# Designing a nanobody against a Flavobacteriia glyoxalase

Target, glyoxalase from a Flavobacteriia bacterium: MRKEDKLLGLREEILTKKSEQTPIEQFQNSTIRPILKYQHSILIVFFSSNVHVQYIVSANFSSLKKQNQLKLFVSKQLAFRAQLLGIVTGLFTDAEFEFYLSEKVNLDKRIANMILERFYSTLV

Starting nanobody, numbered sequentially like the target: QVQLQESGGGLVQAGGSLRLSCAASGSVSSDDVMGWYRQAPGKQREFVAISYESITVYAGSVKGRFTISRDNAKNTVYLQMNSLEPEDTAVYYCNVLTEDGGYWGQGTQVTVSA

Co-folded model of the target and the binder:
């Protein structure tokens, strides 16, 4: 209870129409997006500290090619991917983490893609 | 386009200090990631320090000895290196990530003698 209040207090609430969303869409909009906004700077720094990410974004590539190379890097570098996901999932409440585990395969893909889109819009 | 020029490298005895500067030729802002990397002979380029918004991060091997700072009005990032050790010998590279992509400087040599 006290832990849950602290975790939820870190976030800005996003109001959406719940009746028009699947449970995964509701979780994305009510839990994941606010956490991504809160963790924005740490996510950018974590990406930027990786030398391979730096080589991709510094290459003479189009923006689209940089994005595709970053997506491939995150899909294949499993330790890096797990750390990115952990930056987000570590701020879930117990109830949110239980839901996350029940939908883990789908939510891992969604969280990773949302992190990549945030990086693209910021630096690519 | 951003061009980066490092300066302040040189030869120093162990225990000494150096301050590196990196001047950017284009506009940089607090929304850009600025940092330092280094590459010793025969080794891969490695992360040293990053500054982004209110966050600074250091490689474990330099934490407590090196300090990154930036002056956005001058488009400049600095690396203050104290308590230098021979293993700090490397070419030091400035790096800036912007919404348009990433940019590297040409590097400045730092050599620490025993």

All structures and binding outcomes here are computer predictions, not measurements.

## Design 1

Q: The starting nanobody is our reference. What happens on changing its tyrosine 52 to isoleucine, threonine 98 to lysine and glutamate 99 to isoleucine?

A: The design is predicted to bind far worse, with no reliable placement on the target. In the reference, Tyr52 of CDR2 hydrogen-bonds to target His40 and packs against His40, Ser41, Ile44 and Val45. Isoleucine lacks both ring and hydroxyl, making it a likelier culprit than the CDR3 substitutions, whose positions only graze the target's C-terminus.

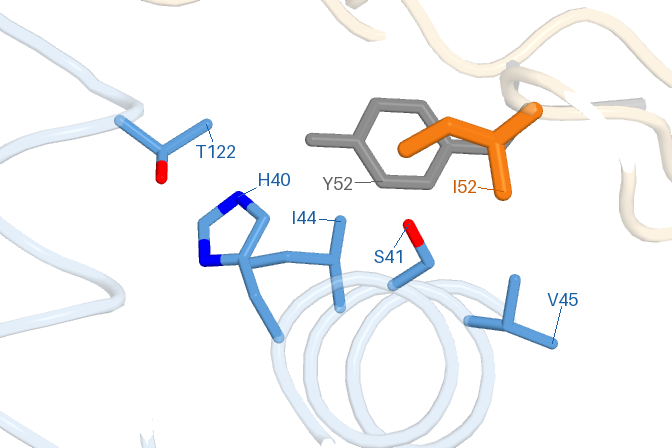
Tyrosine 52 to isoleucine near target His40, Ser41, Ile44 and Val45, with the old side chain gray, the new orange and the target blue. Only one of the repeated predictions is pictured each time, with dashes for its possible hydrogen bonds; some don't hold up in repeat predictions, and the text doesn't count them.

## Design 2

Q: What about threonine 98 to isoleucine, glutamate 99 to aspartate and glycine 102 to lysine, all in CDR3?

A: The calculation strongly disfavors them and finds no convincing complex. The reference's Gly102 hydrogen-bonds through its backbone to target Ser58 and to the backbone of target Val57. So close an approach may leave no room for lysine.

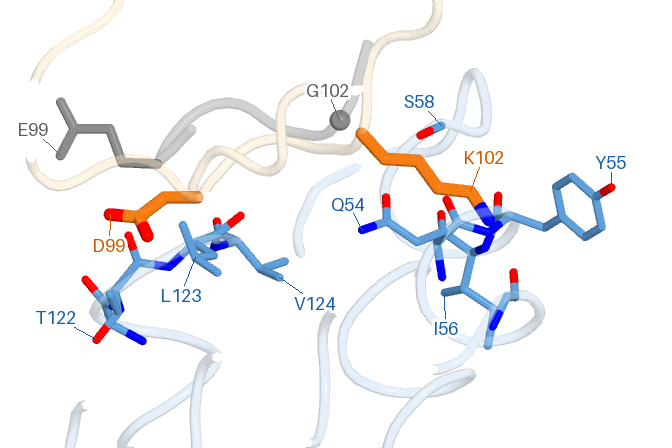
Glycine 102 to lysine and glutamate 99 to aspartate, with target Gln54, Ser58 and Leu123.

## Design 3

Q: How does glutamate 99 to aspartate fare with glycine 102 to serine?

A: This pair is predicted to diminish binding sharply, leaving the binder's position uncertain. Even a small side chain may disturb Gly102's backbone bonds, since glycine can adopt angles that other residues resist. Asp99, present again, could also contribute.

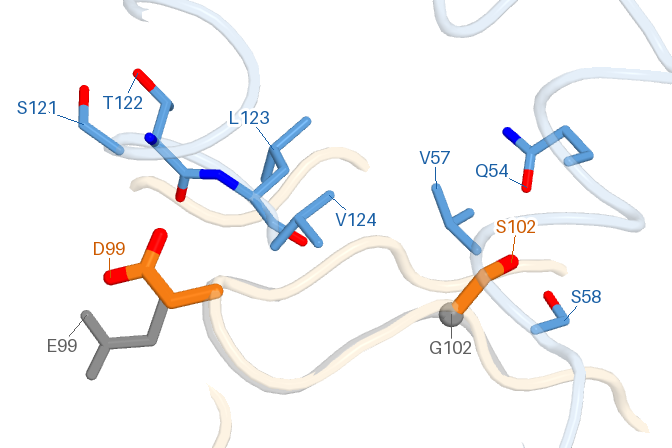
Glycine 102 to serine and glutamate 99 to aspartate, with target Val57, Ser58 and Leu123.

## Design 4

Q: What follows from isoleucine 55 to methionine and glutamate 99 to threonine?

A: The pair is predicted to boost binding and becomes the reference. In CDR2, Ile55 lay against target Ser41 and Ile42; the longer, flexible Met55 meets Ile42 and Val45, a greasier patch that plausibly suits it. Thr99 still only brushes the target's tail. Binder Leu97 trades target Ser48 and Gln54 for Phe119, and framework Arg45 reaches target Val51. Neither substitution can take the credit alone.

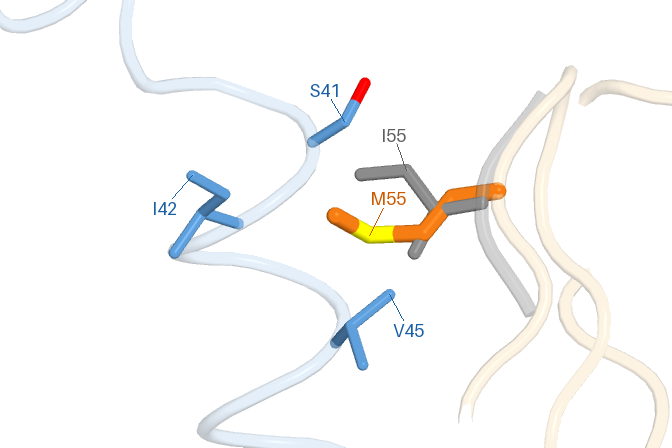
Isoleucine 55 to methionine beside target Ser41, Ile42 and Val45.

## Design 5

Q: Where do methionine 55 to leucine, threonine 99 to aspartate and glycine 102 to asparagine lead?

A: They are predicted to be very harmful, and no dependable binding arrangement emerges. Leucine keeps the hydrophobic character that Met55 offers target Ile42 and Val45, so suspicion falls more on replacing Gly102, though Asp99 again accompanies that change.

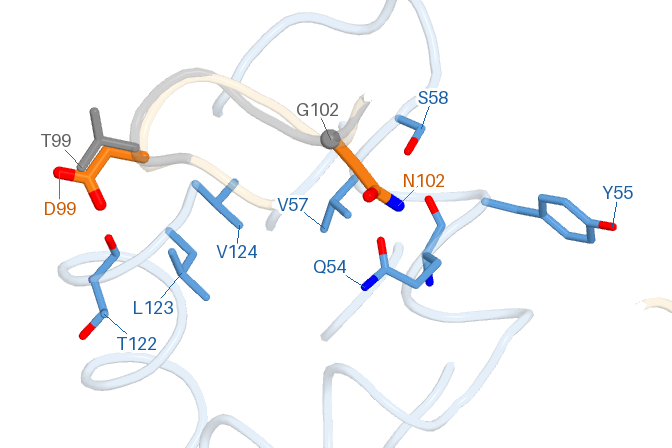
Glycine 102 to asparagine and threonine 99 to aspartate, with target Val57, Ser58 and Leu123.

## Design 6

Q: Suppose we change threonine 98 to proline, threonine 99 to valine and glycine 102 to leucine?

A: The design badly underperforms in silico and cannot be placed with confidence. Both threonines had only glancing contacts, but proline may distort the loop, and leucine adds bulk where Gly102 meets target Val57 and Ser58. Replacing this glycine goes poorly even without Asp99.

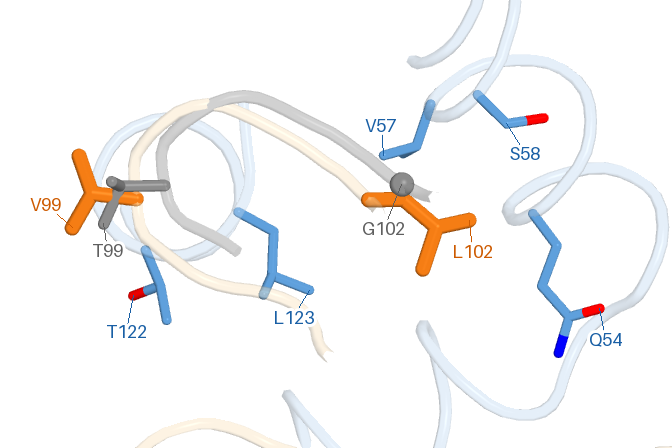
Glycine 102 to leucine and threonine 99 to valine, with target Val57, Ser58 and Leu123.

## Design 7

Q: What is the effect of aspartate 31 to leucine, isoleucine 50 to leucine and aspartate 100 to glycine?

A: The calculation favors this design, our new reference. Leu50 in CDR2 covers the same target residues as isoleucine did: Val45, Ser48 and Ser49. Leu31 in CDR1 still just skims target Leu123, while Gly100 grazes it as well as Lys66. Binder Val33 packs on target Ser48, and in the framework Tyr37 gains a hydrogen bond to the backbone of target Ser49 and Trp104 meets target Tyr55. Shedding two charges or loosening CDR3 may help the binder settle.

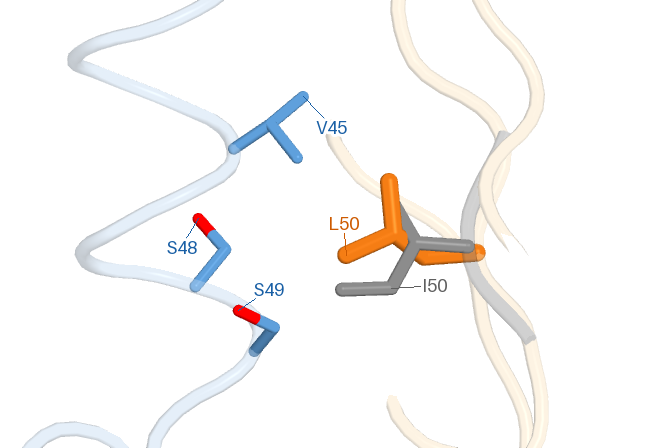
Isoleucine 50 to leucine beside target Val45, Ser48 and Ser49.

## Design 8

Q: How do threonine 99 to serine and glycine 102 to glutamine compare?

A: Predicted binding is much worse, and no trustworthy complex forms in the model. Serine is a mild change at a position that hardly meets the target, so the likelier cause is glutamine disrupting Gly102's close backbone approach.

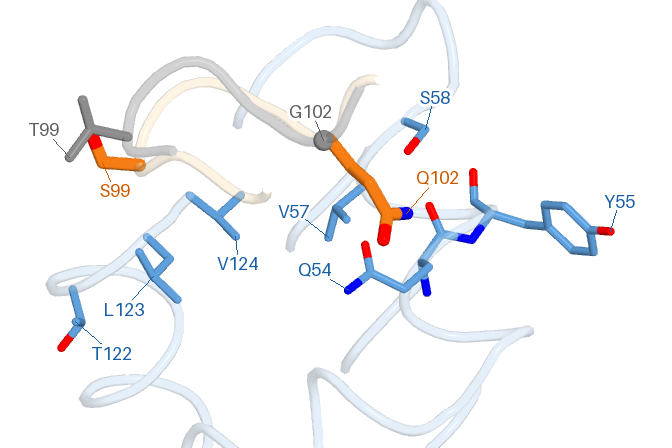
Glycine 102 to glutamine and threonine 99 to serine, with target Val57, Ser58 and Leu123.

## Design 9

Q: In CDR2, what comes of glutamate 53 to leucine and methionine 55 to threonine?

A: Together they are predicted to diminish binding greatly. Leu53 cannot make Glu53's hydrogen bond to target Ser41, and the short Thr55 only skims Ser41 and Val45, where methionine packs in the reference. The effect seems to spread: binder Leu97 swaps target Phe119 for Gln54, and Gly102 loses its bond to target Ser58.

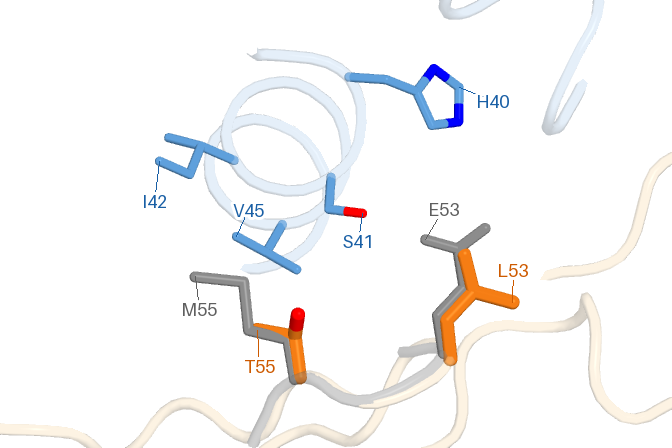
Methionine 55 to threonine and glutamate 53 to leucine, with target Ser41, Ile42 and Val45.

## Design 10

Q: And threonine 98 to serine with tyrosine 103 to proline?

A: This design is strongly disfavored by the calculation, and it docks differently. Position 98 moves from the target's tail to graze Ser41, while position 103 loses its light touch on target Ser58. Proline restricts the backbone and may reshape the loop beside Gly102.

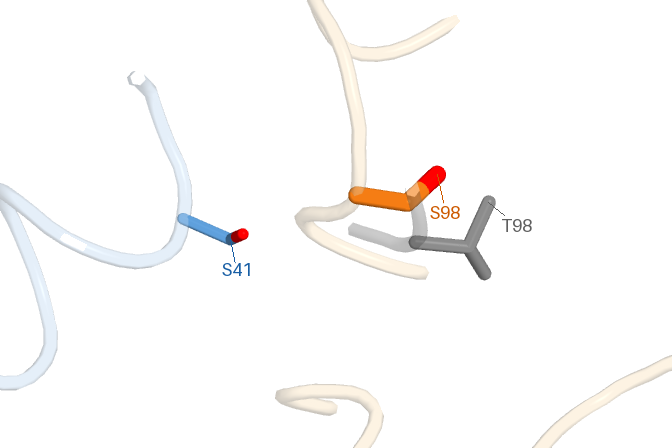
Threonine 98 to serine near target Ser41.

## Design 11

Q: What if we change glutamate 53 to arginine, valine 57 to alanine and threonine 98 to serine?

A: The design outperforms the reference in silico and replaces it. The substituted residues' own contacts do not explain why: Arg53 gives up the hydrogen bond to target Ser41, Ala57 loosens its hold on target Val45, and Ser98 only brushes target Leu123.

The gain may lie in CDR3's backbone. Gly100 and Gly101 now hydrogen-bond to the backbone of target Leu123, and Gly100 also to target Lys66, although Gly102's bond to Ser58 goes. Since Ser98 is acceptable here, Pro103 is the likelier problem in design 10.

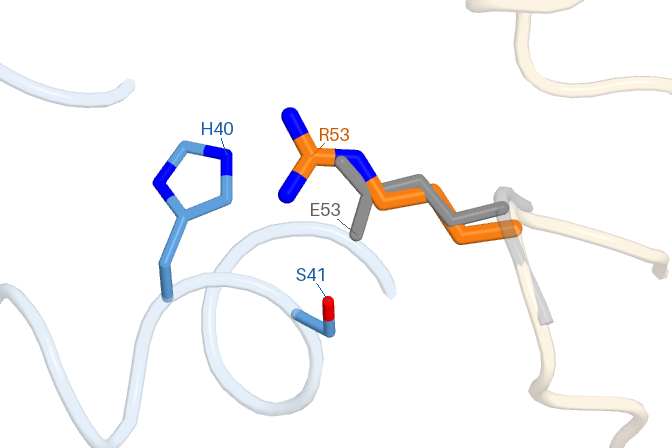
Glutamate 53 to arginine near target His40 and Ser41.

## Design 12

Q: What do arginine 53 to histidine and serine 98 to isoleucine do?

A: They are predicted to be harmful. His53 loses arginine's faint contact with target His40 and Ser41, while Ile98 grazes target Leu123 as serine did. Binder Val33 leaves target Ser48, and Leu97 exchanges target Phe119 for Gln54, suggesting that these peripheral positions influence how the core sits.

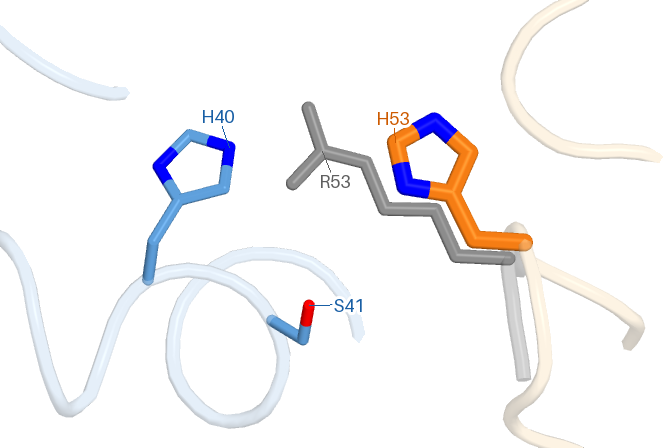
Arginine 53 to histidine near target His40 and Ser41.

## Design 13

Q: How does CDR3 respond to leucine 97 to aspartate, glycine 101 to leucine and tyrosine 103 to leucine?

A: The design is predicted to bind far worse, without a credible docking position. Leu97 nestles among target Val57, Phe119 and Leu123, a hydrophobic patch where a charge should be costly. Leu101 could also upset the backbone bond to target Leu123; Tyr103 had little contact to lose.

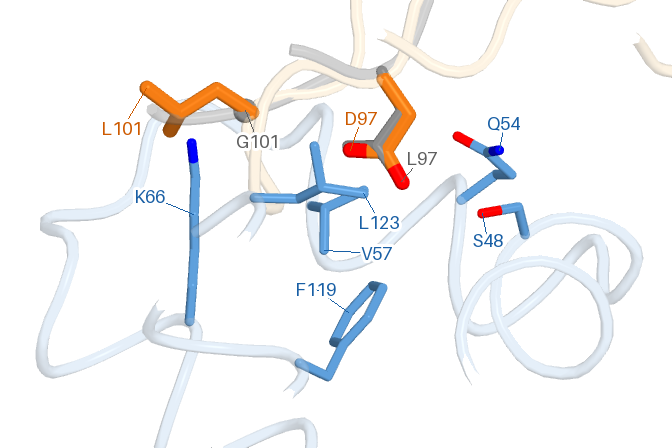
Leucine 97 to aspartate and glycine 101 to leucine, with target Val57, Phe119 and Leu123.

## Design 14

Q: What about arginine 53 to threonine, glycine 100 to tyrosine and glycine 102 to histidine?

A: The calculation heavily disfavors the trio and yields no reliable complex. Rings replace two glycines whose backbones bond to target Lys66, Leu123 and Val57. Crowding or stiffening there seems more important than losing Arg53's slight contacts.

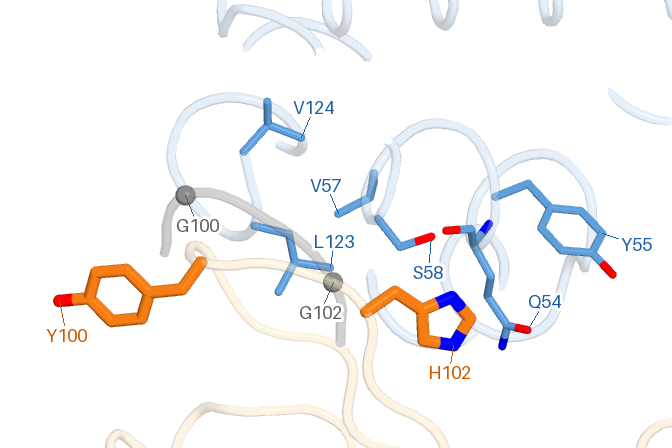
Glycine 102 to histidine and glycine 100 to tyrosine, with target Val57, Ser58 and Leu123.

## Design 15

Q: What results from valine 33 to isoleucine, arginine 53 to tryptophan and leucine 97 to isoleucine?

A: A large drop in binding is predicted. Ile33 adds contact with target Ile44, but Trp53 finds no stable partner. Ile97 keeps target Val57 yet trades Phe119 and Leu123 for Ser48 and Gln54, perhaps because it branches closer to the backbone. Gly101's bond to target Leu123 and Trp104's packing on target Tyr55 also disappear.

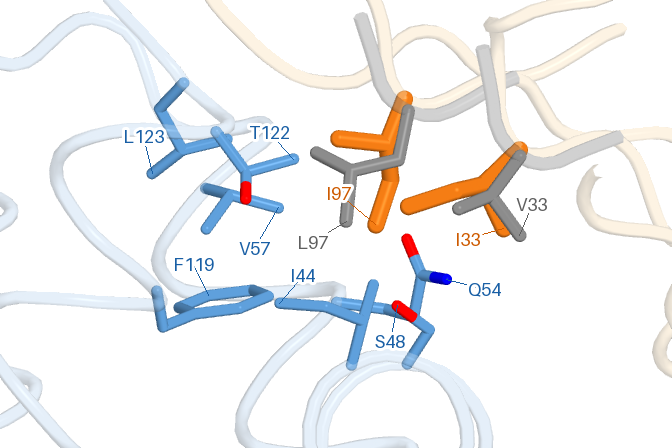
Leucine 97 to isoleucine and valine 33 to isoleucine, with target Ile44, Ser48, Phe119 and Leu123.

## Design 16

Q: How do leucine 97 to phenylalanine, serine 98 to asparagine and glycine 100 to lysine fare?

A: They underperform in silico by a wide margin. Phe97 keeps leucine's partners and adds target Ser48 and Gln54, while Asn98 only skims the tail. However, Lys100 lacks glycine's hydrogen bonds, Gly101 loses its own, and Val33 leaves target Ser48. The larger ring or the lysine may displace the loop, and extra packing does not appear to compensate.

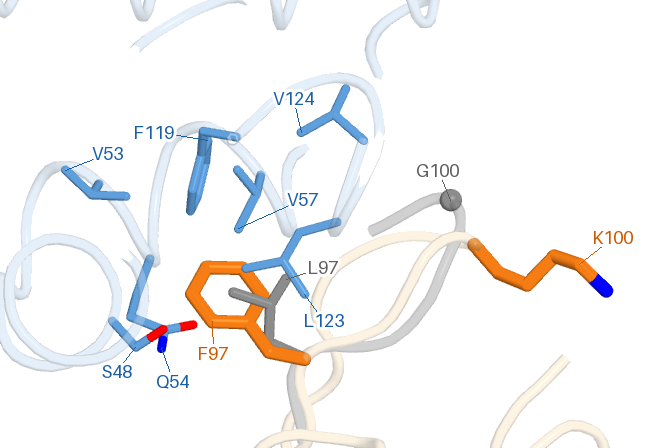
Leucine 97 to phenylalanine and glycine 100 to lysine, with target Val57, Phe119 and Leu123.

## Design 17

Q: What happens with tyrosine 52 to lysine and glycine 101 to alanine?

A: The pair is predicted to be severely harmful, leaving the complex unresolved. Lysine cannot reproduce Tyr52's flat packing across target His40, Ser41, Ile44 and Val45, and even alanine might strain Gly101's backbone pairing with target Leu123. Either could be responsible.

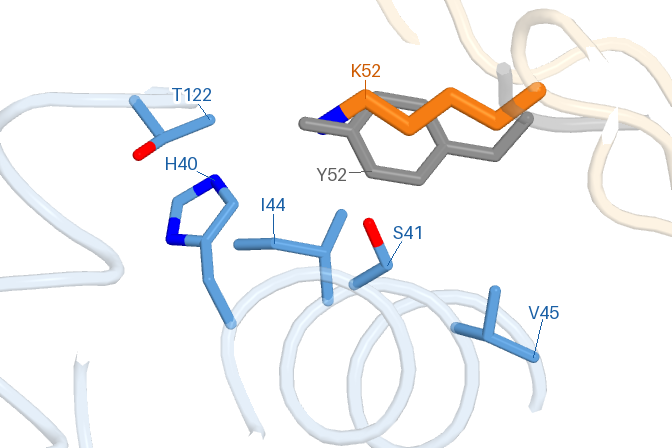
Tyrosine 52 to lysine near target His40, Ser41, Ile44 and Val45.

## What this target wants from a binder

The best overall is design 11, which carries forward the substitutions of designs 4 and 7: QVQLQESGGGLVQAGGSLRLSCAASGSVSSLDVMGWYRQAPGKQREFVALSYRSMTAYAGSVKGRFTISRDNAKNTVYLQMNSLEPEDTAVYYCNVLSTGGGYWGQGTQVTVSA

It is predicted to bind far better than the starting nanobody, with moderate confidence in the modelled interface.

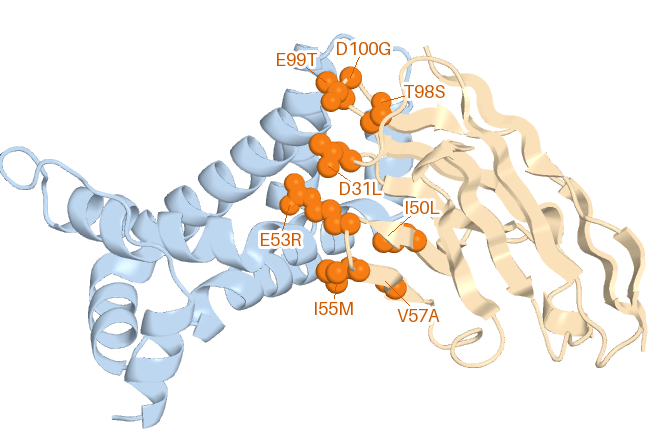
The final complex, with the target pale blue, the binder pale orange and side chains that differ from the start as orange spheres.

Along the target helix from His40 to Ser49, the predictions favor a ring with a hydrogen-bonding tip at binder position 52 (tyrosine), a long hydrophobic side chain at 55 (methionine) and aliphatic packing at 50 and 33 (leucine and valine). Binder Tyr37, Phe47, Asn95 and Trp104 add packing and hydrogen bonds between target Ser48 and Ser58, but were never varied.

In CDR3, they favor leucine at 97 against target Val57, Phe119 and Leu123, and glycines at 100 to 102, whose backbones bond to target Lys66, Leu123 and Val57. Positions 31, 53, 57, 98 and 99 make little contact in the best design and tolerate some change.

The predictions argue against replacing Tyr52 or those glycines, putting threonine at 55, altering Leu97's shape or charge, and placing proline in CDR3. Every design combines substitutions, so these individual preferences remain inferences.